Designing a minibinder against a ModE family regulator

The surface covered by this binder combines an exposed strand, a long neighbouring helix and some nearby loops. It belongs to a ModE family transcriptional regulator from Thiomicrospira, and the sequence used may be one domain of that protein. Nothing here has been assayed: all structures and effects on binding are a model's predictions.

Target: MNLQQKLPGEVLSDSIRGRVWLMAPNGESYFGKGRILLLERIAECGSISQAAKSMNMSYKKAWRLVDEMNQAAAEPLVVSEAGGRQGGGTRITPAAERVIAQYHQLHAALLAFCAEQERILARQDTADGSSE

Starting binder, 78 residues: MKKIEIAEVIFSAKDIDSLLDKVGGISPEEVKEFIKELLEDAAPIFENMDEDIIIKVQIELPNGEVIDLTIKLKKKKR

Here is the predicted structure of the unmutated complex.
Amino acid sequence: MNLQQKLPGEVLSDSIRGRVWLMAPNGESYFGKGRILLLERIAECGSISQAAKSMNMSYKKAWRLVDEMNQAAAEPLVVSEAGGRQGGGTRITPAAERVIAQYHQLHAALLAFCAEQERILARQDTADGSSE
Amino acid sequence: MKKIEIAEVIFSAKDIDSLLDKVGGISPEEVKEFIKELLEDAAPIFENMDEDIIIKVQIELPNGEVIDLTIKLKKKKR
Repeated sequence: MNLQQKLPGEVLSDSIRGRVWLMAPNGESYFGKGRILLLERIAECGSISQAAKSMNMSYKKAWRLVDEMNQAAAEPLVVSEAGGRQGGGTRITPAAERVIAQYHQLHAALLAFCAEQERILARQDTADGSSE
Repeated sequence: MKKIEIAEVIFSAKDIDSLLDKVGGISPEEVKEFIKELLEDAAPIFENMDEDIIIKVQIELPNGEVIDLTIKLKKKKR
């Protein structure tokens, strides 16, 4: 595969991409974009199984990720609801809603930094500093 | 902004030097502000955790170079 970002003579102005993870000291991830998406999909579906399916993730992996997040957080992020008229189900907690929002804020700060640097590089690359 | 409650922040000078060198035109002051913003946004998540956290950031430049930045946040001793 050719990994060139541009053709010869082209402006060097592709995107600057950023990723952020919050990880345990042992190197396991607590939160990253994929785990946050899993939480969001659980909230939408009411089911770990259906959330996993929507992400092309095995149920076993999805359950393990949920268990890891619940163990790392000070409060449970995903809980099972006992049956009743709606039957058994799964939902995210207010703590999970806060973590989701806080992660998106963190990720947005990284993306803003990347976008600013991308803008600066594009101006320098075009020699746009004098009279346009 | 809320005050960040972190006992120690540990990062590599090599990671900072790499950022300064590879992202042309960025100043040490701008890097400092970036790190400050990351820490301020991570603090609420960190406060909801019972353990130390590592913030791992990857920035991929248009030429394919990747800058890795690792910031360790340590809890206050109890």

The binder's second strand pairs with the target's strand through backbone hydrogen bonds to R17, R19, W21 and M23. Its second helix lies against the target's long helix, from Q102 to F113. Mutations are always in the binder, and each variant is compared with the template, the best design so far.

The first variant is I26V, in a binder loop where isoleucine touches target F113. With this mutation, the complex is predicted to form about as readily. Valine keeps that contact and also meets target Q117, so a slightly smaller hydrophobic side chain seems sufficient. The template keeps I26.

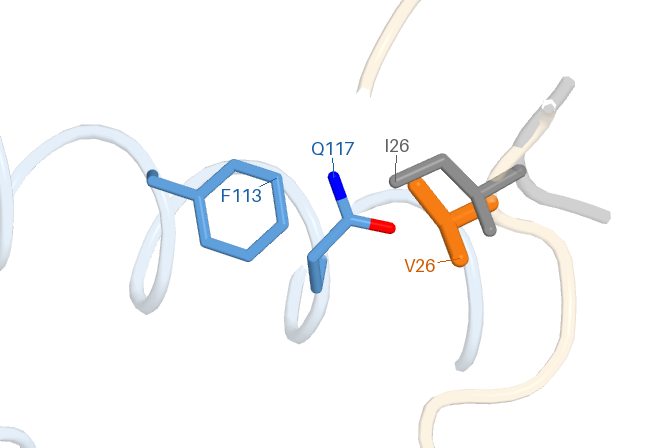
I26V beside target F113 and Q117, with the old side chain gray, the new one orange and target residues blue. Only one of the repeated predictions is pictured each time, with dashes for its possible hydrogen bonds; a bond that most other predictions lack is treated as absent in the text.

Next come D50M and I59D. The binder's loop residue D50 touches target A74, while I59, on the pairing strand, rests against target L110 and F113. According to the structural model, the pair greatly decreases binding. No reliable arrangement of the complex emerges, and both are dropped. Burying a carboxylate among hydrophobic residues is costly, which makes I59D the likelier cause, though it is not tested alone.

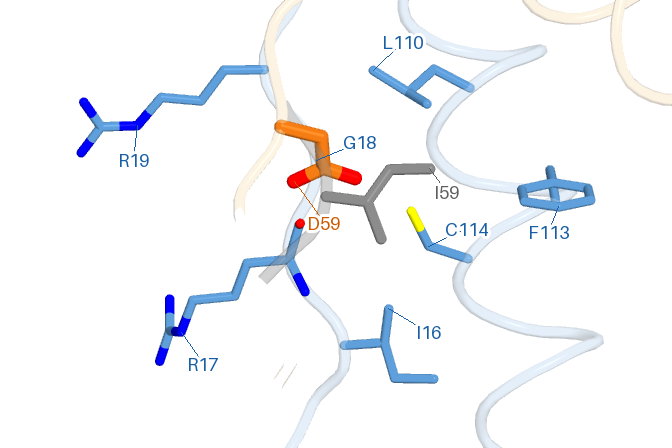
I59D overlaid on the template's pose, near target L110 and F113.

F34L and I59K alter two binder residues that both contact target L110 and F113, one from the helix and one from the strand. The predicted call is much worse, with no dependable placement of the binder. Lysine brings a charge to an oily patch while leucine removes an aromatic ring, and either could be responsible. The template stands.

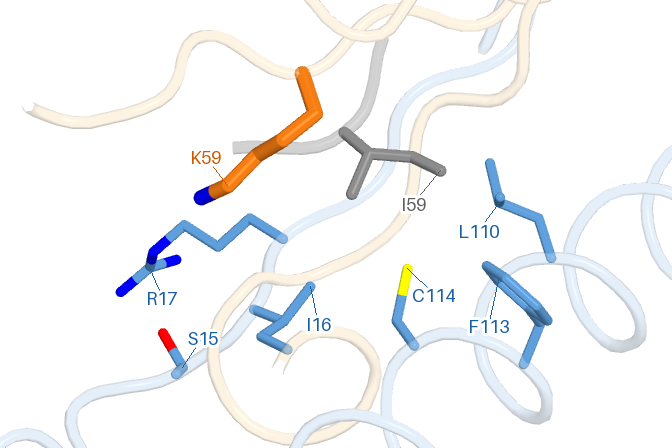
I59K overlaid on the template's pose, with target I16, L110 and F113.

A42M and I45R both lie in the binder's second helix. A42 only grazes target L106, whereas I45 nestles among target L22, F31 and Q102. In this model, the mutations appear to leave the binder far worse at binding. The binder shifts: M42 meets target Q105 and L106, R45 touches only Q105, and binder V23 and I26 lose their contacts. Arginine probably cannot settle into isoleucine's largely hydrophobic pocket, although the bulkier methionine may also push the helix aside. Neither is kept.

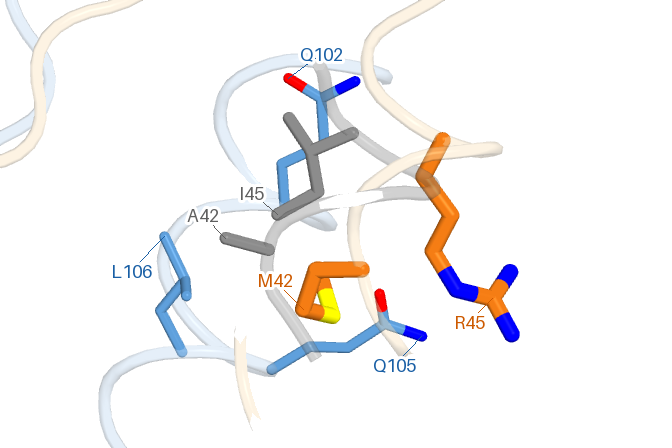
I45R and A42M near target Q102, Q105 and L106, with the old binder overlaid on the new pose.

D50Y and N63H change two binder loops, where D50 touches target A74 and N63 brushes target L12. With both mutations, the complex is expected to form less readily. Tyrosine lies against target A72 instead, histidine finds no stable partner, and binder M49 loses target Y30. The large ring may disturb its loop, but the two effects cannot be separated. The template is unchanged.

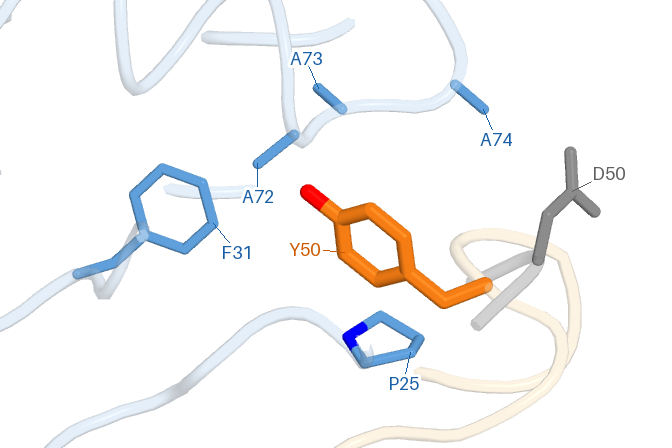
D50Y among target A72, A73 and A74, with the old binder overlaid on the new pose.

P62S replaces a proline just past the binder's pairing strand, where it sits against target D14 and I16. According to the structural model, this decreases binding. Serine makes no lasting contact, and a new salt bridge from binder E60 to target R17 does not compensate. Proline, which stays, probably provides both a nonpolar surface and a stiffer loop.

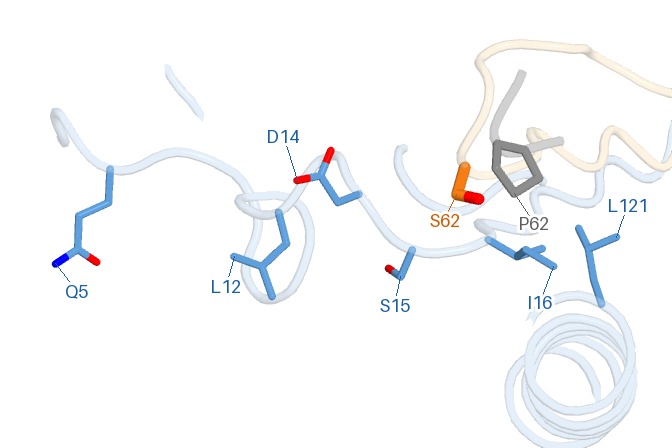
P62S next to target D14, S15 and I16.

The following variant combines P44E and I54K. Binder P44 touches target Q102, and I54 contacts target M23 and P25 while hydrogen bonding to the M23 backbone. The computed call is worse. Glutamate hardly reaches Q102, and lysine retains M23 but gives up P25. Thinner packing at the two sites may explain the decline, and neither mutation is adopted.

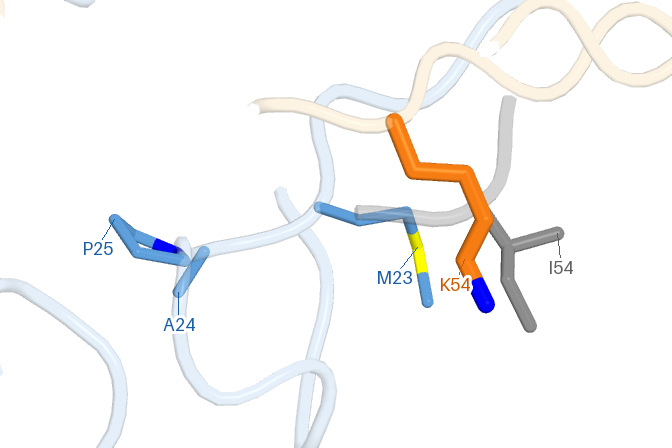
I54K alongside target M23, A24 and P25.

V57R and L61A both change the pairing strand, where V57 fits against target V20 and L110 and L61 against target I16. In this model, the binder appears much worse at binding, and its position becomes uncertain. Arginine is long and charged for so enclosed and nonpolar a site, and alanine probably covers less of I16. Both are discarded.

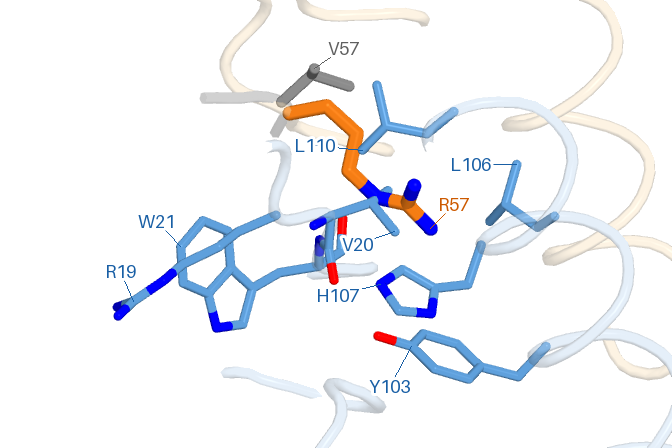
V57R overlaid on the template's pose, among target V20, L106 and L110.

I53L sits at the start of that strand, where isoleucine contacts target L22 and Y30. If the binder takes this mutation, the complex is predicted to form about as readily. Leucine touches the same residues, suggesting that hydrophobic bulk matters more here than exact branching. The template retains I53.

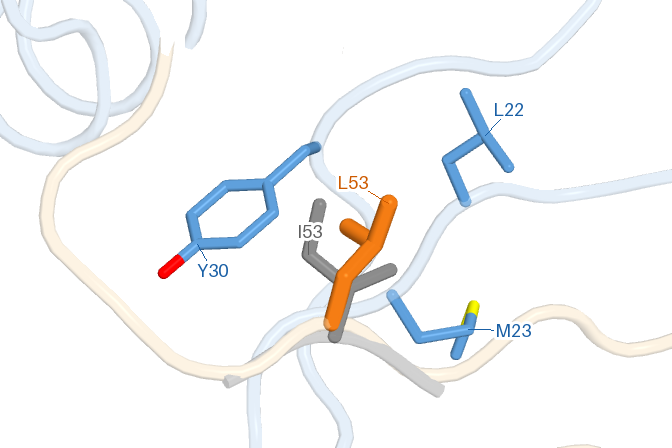
I53L beside target L22 and Y30.

F34I and V57M change binder residues that share target L110, with F34 also touching target F113 and V57 touching target V20. According to the structural model, they sharply decrease binding, leaving no trustworthy pose. Both replacements are hydrophobic, so this region seems to demand the right shape as well. Whether the lost ring or the longer methionine matters more is unresolved, and neither is kept.

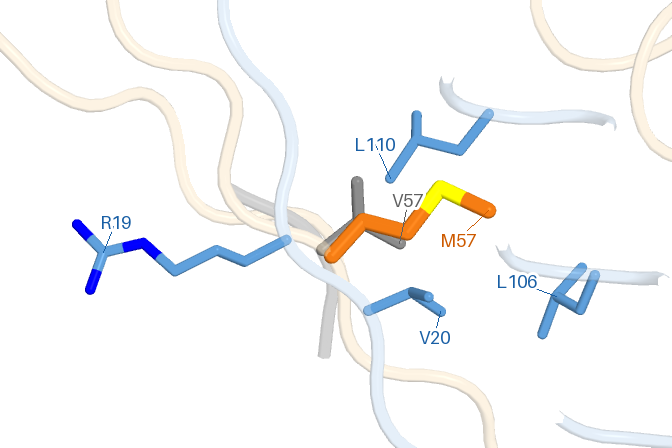
V57M near target V20, L106 and L110.

D41F replaces an aspartate in the binder's helix that lies against target Q105 and L106. The predicted call is far worse, and the model cannot place the binder with confidence. Phenylalanine might look a natural partner for leucine, but its ring may crowd the helices or remove a useful polar group at the rim. No contacts are available to settle this, and D41 stays.

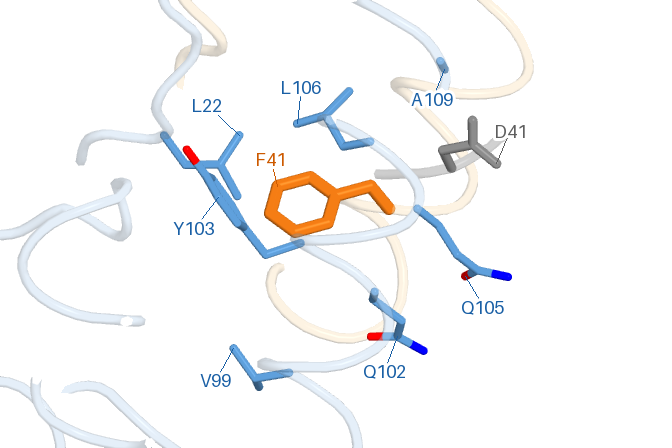
D41F facing target Q102, Q105, L106 and A109.

I26Q and I45K replace the binder isoleucines that meet target F113 and the target's L22, F31 and Q102 pocket, respectively. In this model, they appear to leave the binder far poorer at binding, without a credible docked structure. Both put polar groups where hydrocarbon was. The result resembles the earlier variant with arginine at position 45, though each includes another mutation. The template carries on.

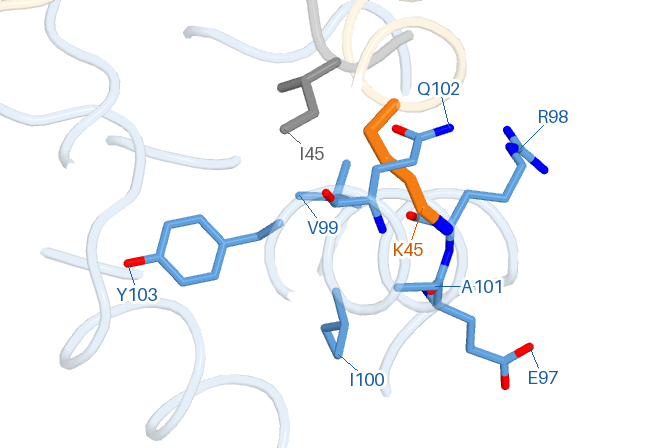
I45K overlaid on the template's pose, near target V99, Q102 and Y103.

V57Y and I59Q alter neighbouring side chains on one face of the binder's strand, which together cover target V20, L110 and F113. With these mutations, the complex is expected to form far less readily. No convincing binding mode is found. Tyrosine is plausibly too large and glutamine too polar for this patch, and both are set aside.

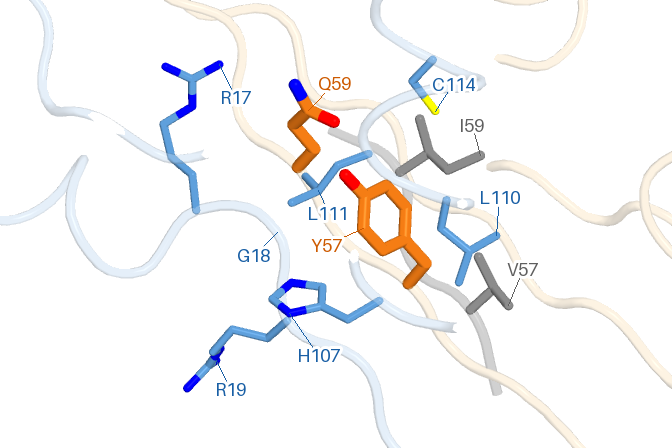
V57Y and I59Q near target G18, H107, L110 and C114.

I54T changes the binder residue that touches target M23 and P25 and pairs with the M23 backbone. According to the structural model, it leaves binding essentially unaffected. Threonine keeps the backbone hydrogen bond but loses both side-chain contacts, so that packing seems dispensable. This suggests that the lost P25 contact was not the main trouble with P44E and I54K. The template keeps I54.

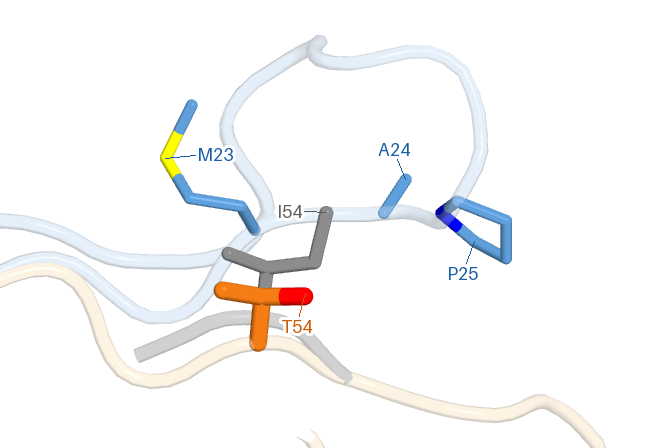
I54T next to target M23, A24 and P25.

D50K changes the binder's loop aspartate that touches target A74. The computed call is better. Lysine lies along target A72, A73 and A74 and hydrogen bonds to the backbone of target Q71, while its own backbone bonds to that of A72. Binder E51 loses its hydrogen bond to target Y30. Target Q71 and A72 end a helix, where exposed carbonyls generally welcome positive charge, which may explain the gain. D50K enters the template.

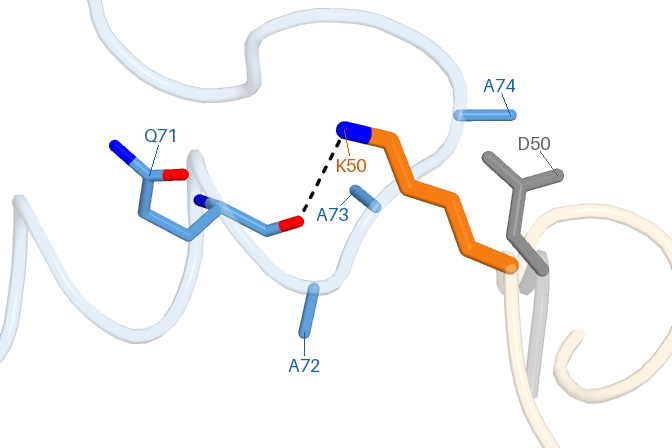
D50K beside target Q71, A72, A73 and A74.

I45M and E51M follow. In the new template, binder I45 contacts target L22, F31, Q102 and Y103, with a backbone hydrogen bond to Q102, while E51 only skims target Y30. In this model, the pair appears to leave the binder much worse at binding. M51 settles against target Y30 and A72, but M45 loses F31 and the hydrogen bond. Flexible methionine may fill the pocket less well than branched isoleucine, though E51M could contribute. Neither is carried forward.

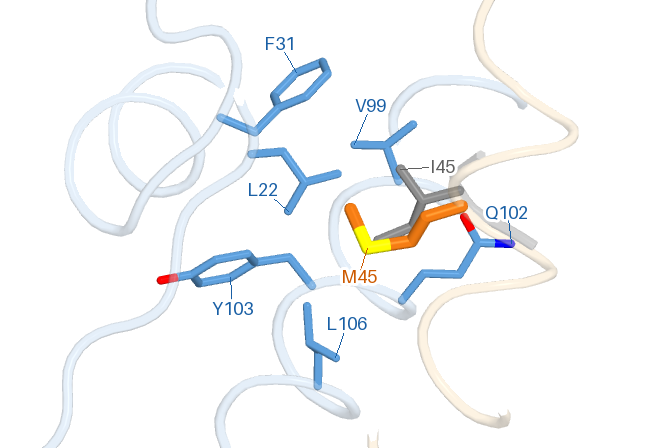
I45M among target L22, F31, Q102 and Y103.

N48E and K56A come next. N48 ends the binder's second helix and makes a backbone hydrogen bond with target A74. Binder K56 pairs with the backbone of target W21 and touches W21 and M23. With both mutations, the complex is predicted to form more readily. Glutamate keeps the backbone bond, reaches target A95 and V99, and forms a salt bridge with target R98. Alanine preserves the contacts lysine made. The salt bridge is an attractive explanation, but neither mutation is isolated. Both join the template.

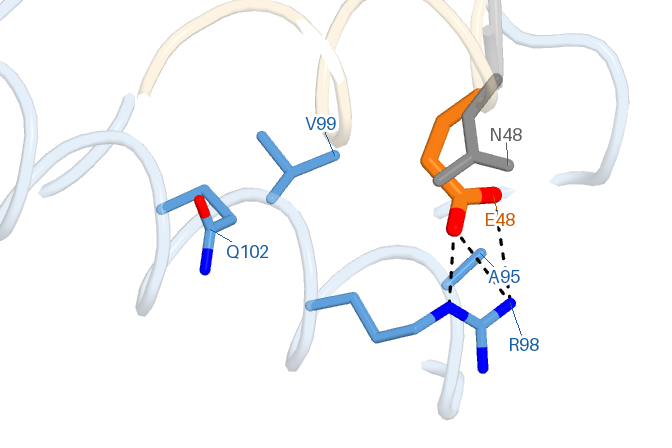
N48E near target A95, R98 and V99.

Q58D alters a binder strand residue that pairs with the backbone of target R19 and rests on target W21. According to the structural model, it decreases binding. Aspartate keeps both interactions and adds a salt bridge to R19, yet binder L19, V23 and I26 lose their hold on target F113 and Q117. The local contacts do not explain this distant loss, and a new salt bridge evidently guarantees nothing. Q58 remains.

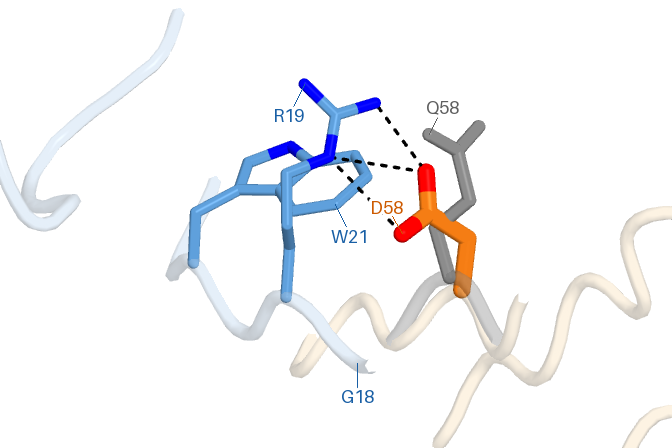
Q58D alongside target R19 and W21.

A56G removes the binder methyl group that touches target W21 and M23. The predicted call is worse. Glycine keeps the backbone bond to W21 but loses both side-chain contacts, and binder L19, V23 and I26 again come away from the target. Since lysine and alanine both make these contacts, even a minimal side chain seems enough, while glycine may also loosen the strand. The template keeps A56.

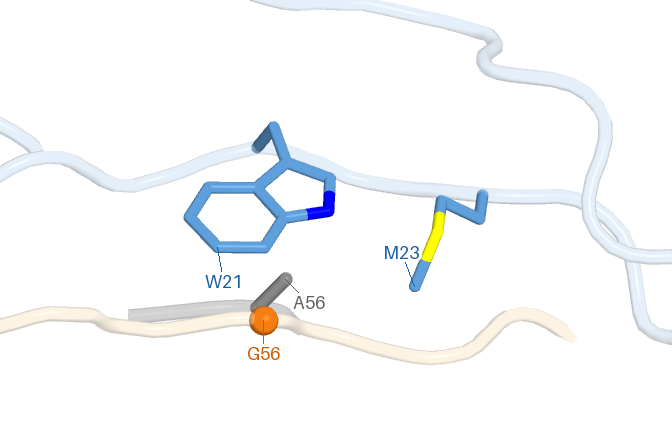
A56G beside target W21 and M23.

The best design overall carries N48E, D50K and K56A. It is predicted to bind far better than the starting binder, with a confidently modelled interface.

Final binder: MKKIEIAEVIFSAKDIDSLLDKVGGISPEEVKEFIKELLEDAAPIFEEMKEDIIIAVQIELPNGEVIDLTIKLKKKKR

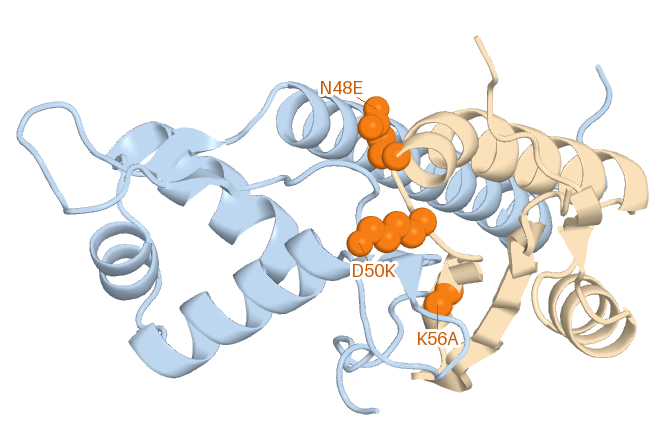
The final complex, with the target pale blue, the binder pale orange and the side chains of N48E, D50K and K56A as orange spheres.

For this target, the predictions favor a binder strand paired along target R17 to M23, backed by closely fitted hydrophobic side chains. Binder F34, V57 and I59 cover target V20, L110 and F113, while I45 fills the pocket by target L22 and F31. Charged, polar or reshaped replacements at these positions all fare badly in the model, though always alongside a second mutation. Binder positions 26 and 53 accept similar hydrophobic residues, and 54 accepts threonine.

Around that core, the predictions favor lysine at binder position 50, by the target's Q71 backbone, and glutamate at 48, facing target R98, together with alanine at 56. They also favor keeping proline at 62 and glutamine at 58. They argue against phenylalanine at 41, glycine at 56 and charge buried in the hydrophobic patches.